# Antibody substitutions against a Streptomyces RidA family protein

The target is a RidA family protein from Streptomyces.

Target sequence: MSDEVRKISSGAPWEERFGYSRAVELPNGLVLVAGCTSTVNGRIDEGGPYEQTVTAFGVAVKALESLGLGREDVVRTRMYITHARDVDDVGRAHKELFDDVRPAATMLIVSGFVDPSLVVEVEVEAYRRTAAAS

Starting antibody Fv, numbered sequentially along each chain: VH: QVQLVQSGAEVKKPGASVKVSCKASGYTFEYYKINWMRQAPGQGLEWMGWILAVFRLAKYADKFQGRVTFTLDTSISTAYMELSRLRSDDTAVYYCARDIRDPQGLAYWGQGTLVTVSS VL: DVVMTQSPLSLPVTLGQPASISCRSSQSLVYGYSNIALHWYLQKPGQSPQLLIYKASNRASGVPDRFSGSGSGTDFTLKISRVEAEDVGVYYCMQTVELPYTFGQGTKLEIK

This is the structural model for those sequences.
């Protein structure tokens, strides 16, 4: 079993400044994706909670794709929101994106994010399945 | 500004296929769903499905499952709807629309594409 | 599939008078705690549909305040407080609570 941890960078300046990766893959096949928001190329998608959730999960899934994984490999999602009134829109986005995958999911209300125009941040964990039949 | 521009009208025979294009501009194409609807002459609107590029995910109404395929070319911000084994009752105006939920209070529709199926 | 039933299907109205369109669903359109997946569109003659009301009661940007939506559960209403000439067209309700998304049959509003 390889003990190498694979690390993925998105090129964002904060990764170098604060010393983190977009995603890491552990030797056992577990993949952890850092928190994602609707910030793309240094710009925030100014959509509401539903749209921010779609974009945030999109950023996370793109990180998985750089490791040869996809949406179907997601086993855990976490959704951090700033307002209880946004639960339904964030939950709707999650259902549309993952209803055929059914990851373990958590939604929590938090006090805020660094940029006040953000209303949701997401995390995903994925698992690389071993080819049991080979 | 958000804009969806569709391909022109088509005339097809029964049993043929048609592929309608929808070119998007004014937004980050891959992060928004493209919905497809149709409207038969003198009739109401019917939802056919949607596609979302960033997730490579498409959903189809059961009525069209097996006959309709949604595809994308993200390099030119264009969505396609292909409907096969055409019948005369597939004669309709076909619409693409970006996400029918309104993040800014607006939904954006293409101008429509008339597809006529006749012998 | 969720069946959406509009009434009336034809609505002749005198200019300046109020109009009301009903939409009923075969099941609740509430999703989550409080959001309602019911939307209203106007298709003016020769045009693509345009969004009027989303989530039952929220006016889309640029829609005049003479349009209002109300209702909950399975019964919904679109109201126009004073009909103007540019309001002519076909009005549709649409549900997005579950796939396939479905529209009402449409209500054709005409000036008498």
């Amino acid at each position: 079993m390889s003990d190498e941890v694979r690390k993925i960078s998105s090129g964002a300046p904060w990764e170098e400044r604060f010393g983190y990766s977009r995603a890491v893959e552990l030797p056992n096949g577990l993949v952890l994706v850092a928190g994602c928001t609707s910030t793309v190329n240094g710009r925030i998608d100014e959509g509401g909670p539903y749209e921010q959730t779609v974009t945030a999960f999109g950023v996370a899934v793109k990180a998985l794709e750089s490791l040869g994984l996809g949406r179907e490999d997601v086993v855990r999602t976490r959704m951090y929101i700033t307002h209880a009134r946004d639960v339904d829109d964030v939950g709707r986005a999650h259902k549309e994106l993952f209803d055929d995958v059914r990851p373990a999911a958590t939604m929590l209300i938090v006090s805020g994010f660094v940029d006040p125009s953000l209303v949701v941040e997401v995390e995903v964990e994925a698992y690389r399945r071993t080819a049991a039949a080979s | 500004q958000v804009q969806l521009v569709q391909s022109g009208a088509e005339v097809k025979k029964p049993g043929a296929s048609v592929k309608v294009s929808c070119k998007a501009s004014g937004y980050t194409f891959e992060y928004y769903k493209i919905n497809w609807m149709r409207q038969a002459p003198g009739q109401g609107l019917e939802w056919m499905g949607w596609i979302l590029a960033v997730f490579r995910l498409a959903k189809y109404a059961d009525k069209f499952q097996g006959r309709v395929t949604f595809t994308l070319d993200t390099s030119i911000s264009t969505a396609y709807m292909e409907l096969s084994r055409l019948r005369s009752d597939d004669t309709a105006v076909y619409y693409c629309a970006r996400d029918i939920r309104d993040p800014q209070g607006l939904a954006y529709w293409g101008q429509g594409t008339l597809v006529t199926v006749s012998s | 599939d969720v069946v959406m039933t509009q009434s009336p299907l034809s609505l002749p109205v005198t200019l300046g008078q109020p109009a009301s369109i009903s939409c009923r669903s075969s099941q609740s359109l509430v999703y989550g705690y409080s959001n309602i997946a019911l939307h209203w569109y106007l298709q003016k003659p020769g045009q693509s549909p345009q969004l009027l009301i989303y989530k039952a009661s929220n006016r889309a940007s640029g829609v005049p305040d003479r349009f209002s939506g109300s209702g909950s559960g399975t019964d919904f209403t679109l109201k126009i407080s004073r009909v103007e000439a540019e309001d002519v067209g076909v009005y549709y309700c649409m549900q997005t609570v579950e796939l396939p998304y479905t529209f009402g049959q449409g209500t054709k509003l005409e000036i008498k």

All structures and binding outcomes here are predictions, with no experiments behind them.

## VH E30S + VL S34T

VH E30 forms a salt bridge with target K62, and VL S34 makes a backbone hydrogen bond to target D88. Would VH E30S + VL S34T be worth keeping?

Not especially; predicted binding barely changes. VL T34 adds a hydrogen bond to target D88, while VH S30 holds no steady contact and VH R56 loses its salt bridge to target E65. Gains and losses may cancel. The starting design remains the reference, the best so far.

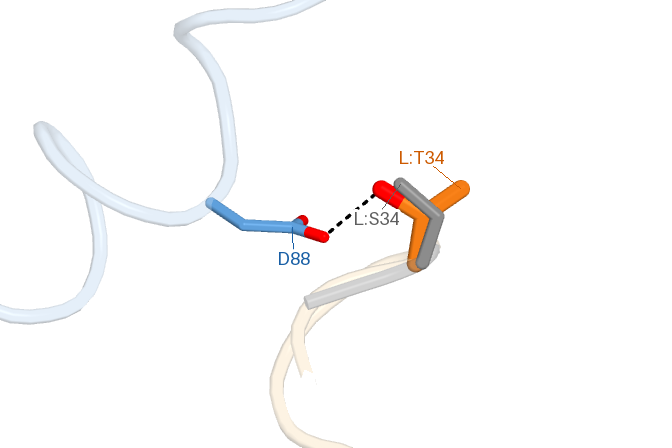
VL S34T beside target D88, with the old side chain gray, the new one orange and target residues blue. In every panel, a dashed line is a polar contact in that particular model; only those that persist from model to model count as bonds in the text.

## VH L57D + VL Y33M

VH L57 rests against target R71. VL Y33 lies against target V87 and D88, with a backbone hydrogen bond to the latter. What happens to binding with VH L57D + VL Y33M?

Predicted binding falls sharply. The mutant cannot be placed reliably on the target, so no contacts explain the drop. Losing leucine's nonpolar fit or tyrosine's ring could each contribute.

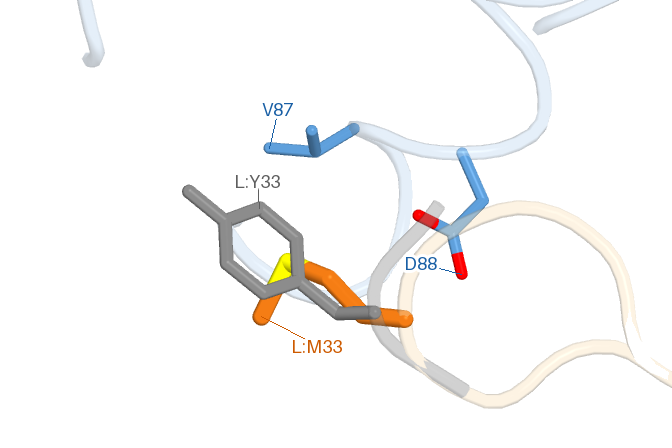
VL Y33M with target V87 and D88.

## VH R56K

VH R56 forms a salt bridge with target E65. Is VH R56K a better binder, a worse one, or equivalent?

Equivalent, by prediction, so arginine stays. Lysine keeps the bridge, suggesting that either positive side chain serves.

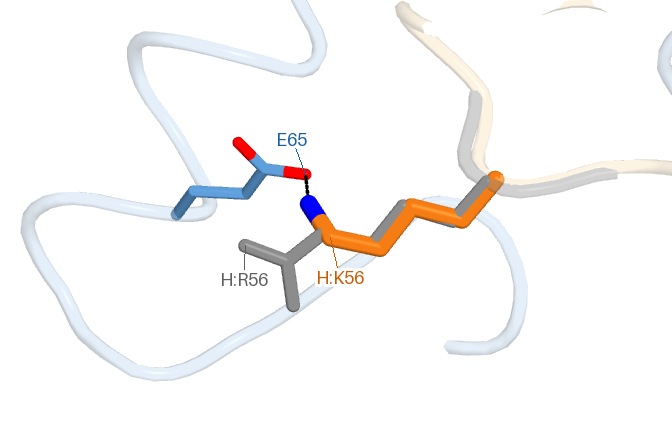
VH R56K with target E65.

## VL N35T

VL N35 sits against target D88, makes a backbone hydrogen bond to it, and also hydrogen bonds to target D89. Would VL N35T make the binder better?

Probably, yes: modelled binding improves, and this mutant becomes the reference. Threonine keeps the existing contacts with target D88 and moves its other hydrogen bond there from D89. Its short, branched side chain may hold the hydroxyl well placed for that aspartate. Nearby, VL Y31 lets go of both target aspartates, and elsewhere VH D99 no longer sits close to the like charge of target E51.

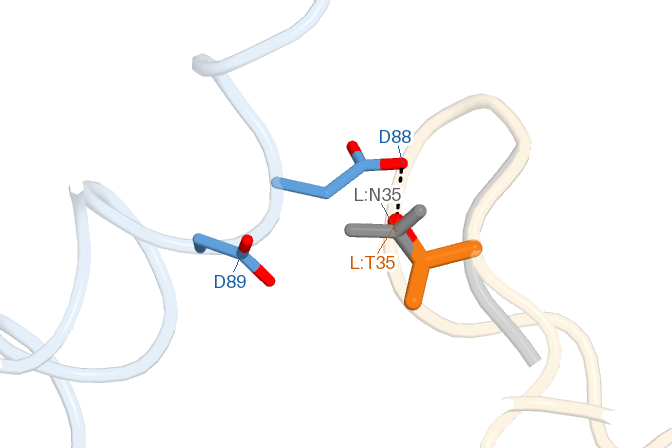
VL N35T with target D88 and D89.

## VL T96I

VL T96, in CDR-L3, makes a backbone hydrogen bond to target R92. Does VL T96I leave binding better or worse than the reference?

Neither; predicted binding is about equal. Isoleucine loses the bond but leans against the same arginine, which may compensate.

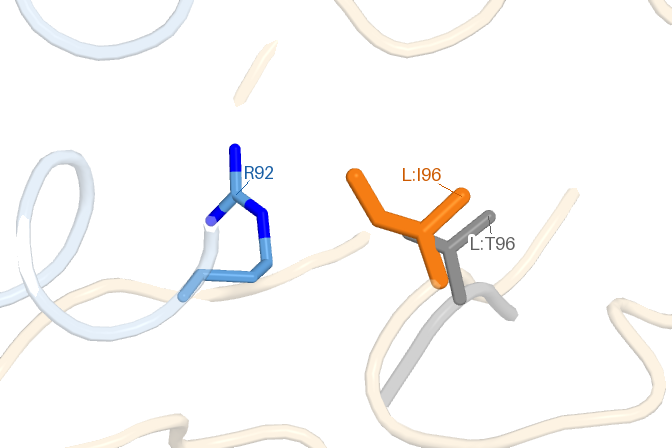
VL T96I with target R92.

## VH D99Y

VH D99, in CDR-H3, only grazes target Y50. Which is expected to bind more tightly, VH D99Y or the reference?

Neither; they look equivalent. The new ring settles against target Y50 and E51, and the contacts do not explain why that brings no gain.

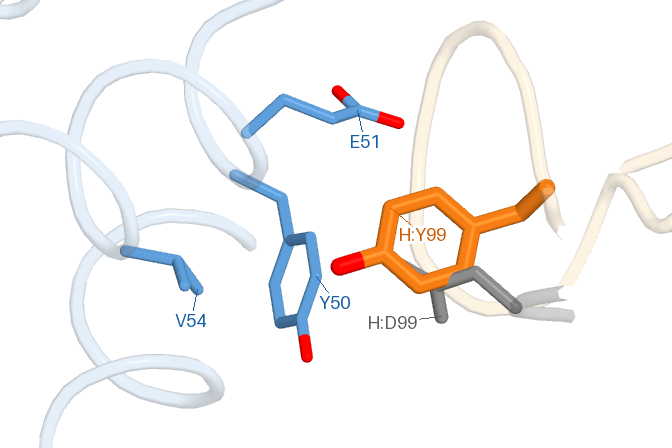
VH D99Y with target Y50, E51 and V54.

## VH V54L + VL Y31F

VH V54 contacts target G58 and K62, while VL Y31 rests on target R92. Would VH V54L + VL Y31F be worth adopting?

Yes, predicted binding improves, and the pair enters the reference. VH L54 covers target V54 and G58, and VL F31 spreads across target D88, G91, R92 and K95. VH E30 loses its salt bridge to target K62.

Glycines leave open patches on a helix, which these nonpolar side chains plausibly fill. Neither substitution can take the credit alone.

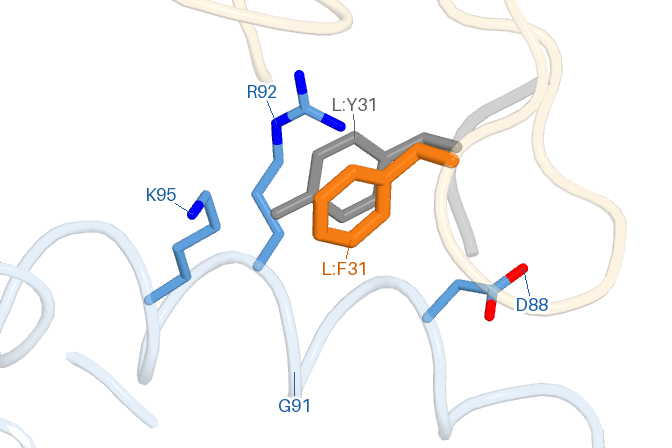
VL Y31F with target D88, G91, R92 and K95.

## VL G32H + VL T96W

VL G32 brushes target D88, and VL T96 has its backbone hydrogen bond to target R92. What does introducing VL G32H + VL T96W do to binding?

Computed binding drops steeply. The histidine still only brushes target D88, and the tryptophan lies against target R92 without the bond. VL F31 loses target G91 and K95, and VL S34 loses its backbone bond to target D88. Extra bulk at either position may push CDR-L1 out of place.

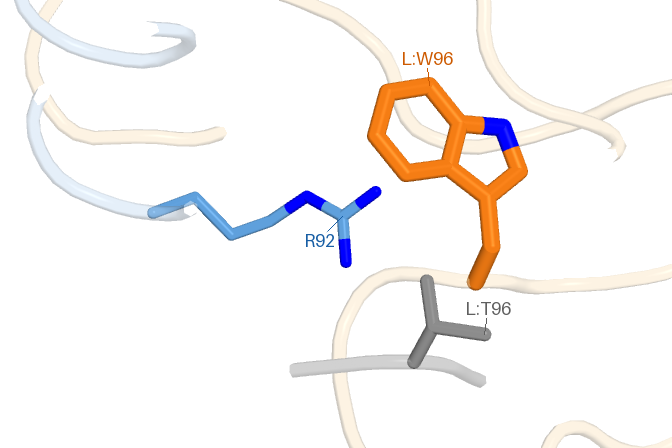
VL T96W with target R92.

## VH R101V + VH D102G

In the reference, VH R101 has no lasting target contact, and VH D102 sits near the like charge of target E51. Is VH R101V + VH D102G better, worse or equivalent?

Equivalent in predicted binding, so neither is kept. VH V101 skims target E51, and VH G102 makes a backbone hydrogen bond to it. Removing the apparent repulsion brings no net benefit in this pairing.

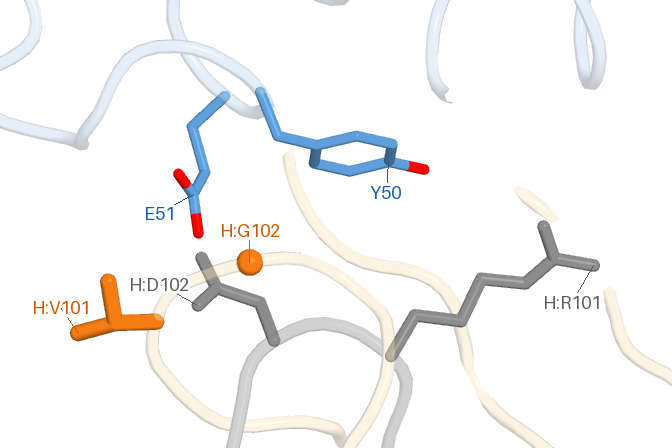
VH R101V + VH D102G near target Y50 and E51, with the old binder laid onto the new pose.

## VL F31Y + VL T35N

VL F31 covers target D88, G91, R92 and K95, while VL T35 bonds to target D88. Would restoring the starting residues, VL F31Y + VL T35N, improve the binder?

Probably not; predicted binding is worse. Both restored residues hydrogen bond to target D89, but the ring loses target G91 and K95, and VL N35 gives up a bond to target D88. Bonding to target D89 seems a poor exchange for that fit.

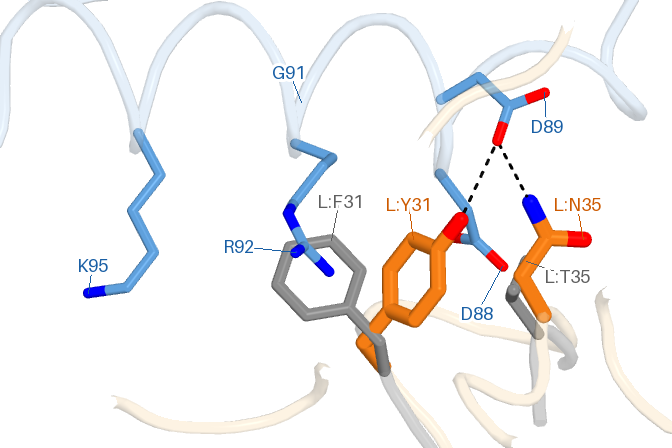
VL F31Y + VL T35N with target D88, D89, G91, R92 and K95.

## VH Y31I + VH I100G

VH Y31 makes only glancing contact with target V40, D45, V54 and T55, and VH I100 has no steady partner on the target. Does VH Y31I + VH I100G leave binding better or worse?

Better, by prediction, making this the new reference. VH I31 nestles against target E51, which VH G100 lightly touches. The unchanged VH D102 now meets target G48 and Y50 and hydrogen bonds to the latter's backbone, while VH F55 loses target R71.

Glycine's flexibility may let CDR-H3 settle closer, or the smaller VH I31 may make room. Their effects cannot be separated here.

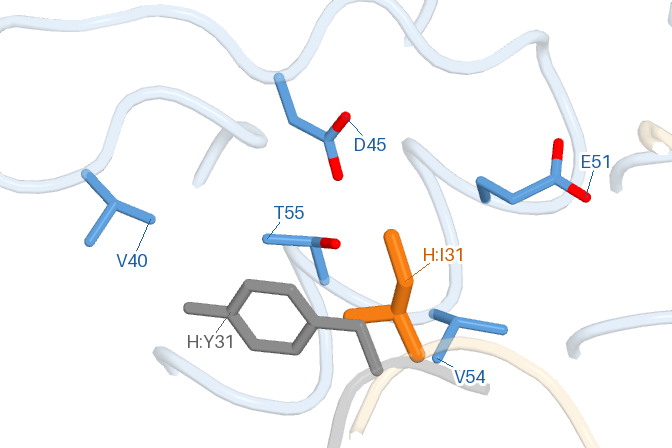
VH Y31I with target V40, D45, E51, V54 and T55.

## VL Y33F + VL T96S

VL Y33 lies against target V87 and makes a backbone hydrogen bond to target D88; VL T96 makes one to target R92. Which should bind more tightly in the model, VL Y33F + VL T96S or the reference?

Neither, and the reference stays. Those contacts all survive, suggesting that the tyrosine hydroxyl and threonine methyl contribute little.

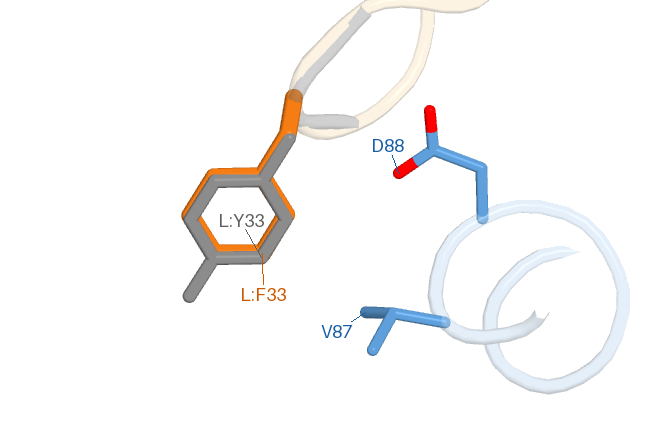
VL Y33F with target V87 and D88.

## VH D102N + VL A37Y

VH D102 contacts target G48, Y50 and D89, forms hydrogen bonds involving backbone with target Y50 and E51, and sits near the negative charges of target E51 and D89. VL A37 scarcely reaches target R92. Would VH D102N + VL A37Y be worth keeping?

Not especially; computed binding hardly moves. Asparagine removes the charge and keeps the hydrogen bonds, but loses its packing against target Y50. VL Y37 leans on target R92. The bonds may matter more than the charge at VH 102.

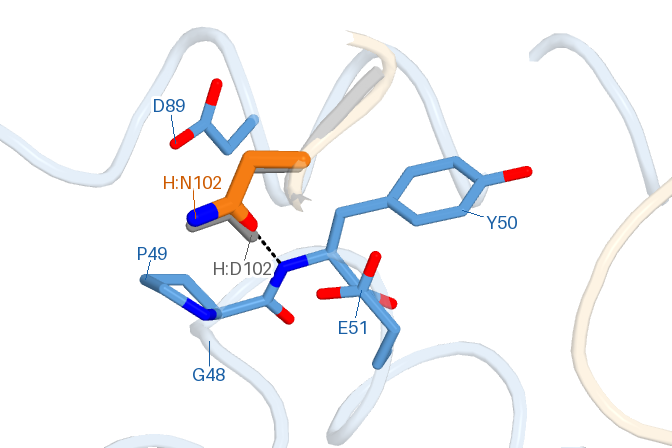
VH D102N with target G48, P49, Y50, E51 and D89.

## VH L57W

VH L57, in CDR-H2, fits against target R71 and L97. What happens to binding with VH L57W?

Predicted binding decreases, so leucine stays. Tryptophan keeps target R71 but trades target L97 for D100. VH K33 also loses its packing against target E96, although VH L52 gains target V54. The large ring probably fits this spot less well than leucine.

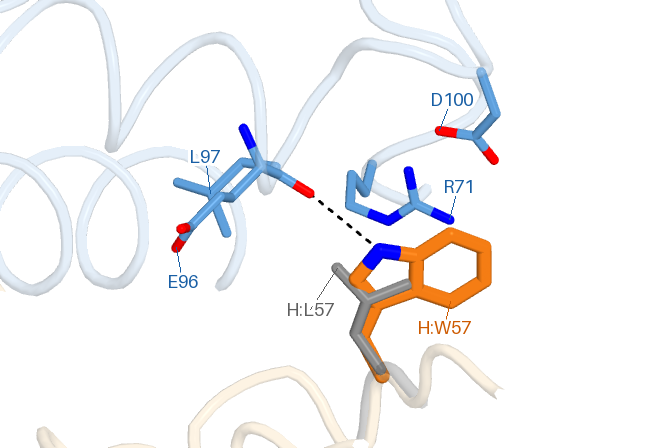
VH L57W with target R71, E96, L97 and D100.

## The resulting design

The best design of the series carries VH Y31I + V54L + I100G and VL Y31F + N35T. Its predicted binding is far better than the start's, and its interface is modelled with confidence.

Final sequence: VH: QVQLVQSGAEVKKPGASVKVSCKASGYTFEIYKINWMRQAPGQGLEWMGWILALFRLAKYADKFQGRVTFTLDTSISTAYMELSRLRSDDTAVYYCARDGRDPQGLAYWGQGTLVTVSS VL: DVVMTQSPLSLPVTLGQPASISCRSSQSLVFGYSTIALHWYLQKPGQSPQLLIYKASNRASGVPDRFSGSGSGTDFTLKISRVEAEDVGVYYCMQTVELPYTFGQGTKLEIK

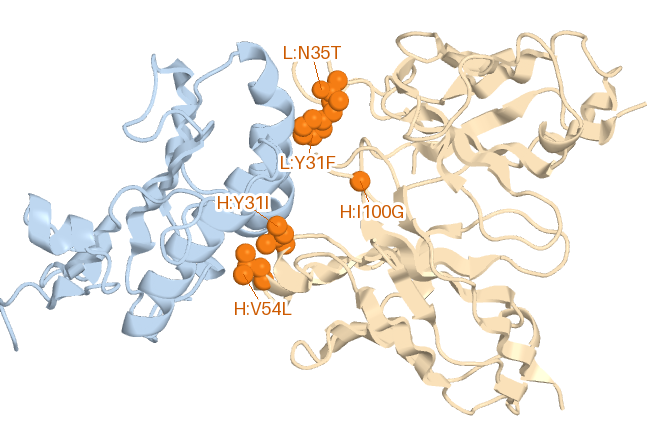
The whole final complex, with the target pale blue, the binder pale orange and side chains that differ from the start as orange spheres.

## What this target wants

The predictions favor a close nonpolar fit along the target's helices, supported by hydrogen bonds. On the helix spanning target V87 to L97, they favor phenylalanine at VL 31 over target G91, and threonine at VL 35 bonded to target D88. Either tyrosine or phenylalanine serves at VL 33. VL K55 and VH K33 supply salt bridges to target D89 and E96, though no mutant tests them.

Around target V54, G58 and L97, the favored design presents VH L54, F55 and L57. Near target Y50 and E51, it pairs VH I31 with G100 and has a small hydrogen-bonding side chain at VH 102.

The predictions argue against tryptophan at VH 57, against restoring VL Y31 and N35 together, and most strongly against VH L57D + VL Y33M and VL G32H + VL T96W. VL 96 tolerates threonine, isoleucine or serine. Adding a contact or removing a nearby like charge does not reliably improve predicted binding, so judge each substitution by how the neighboring loops fit as well.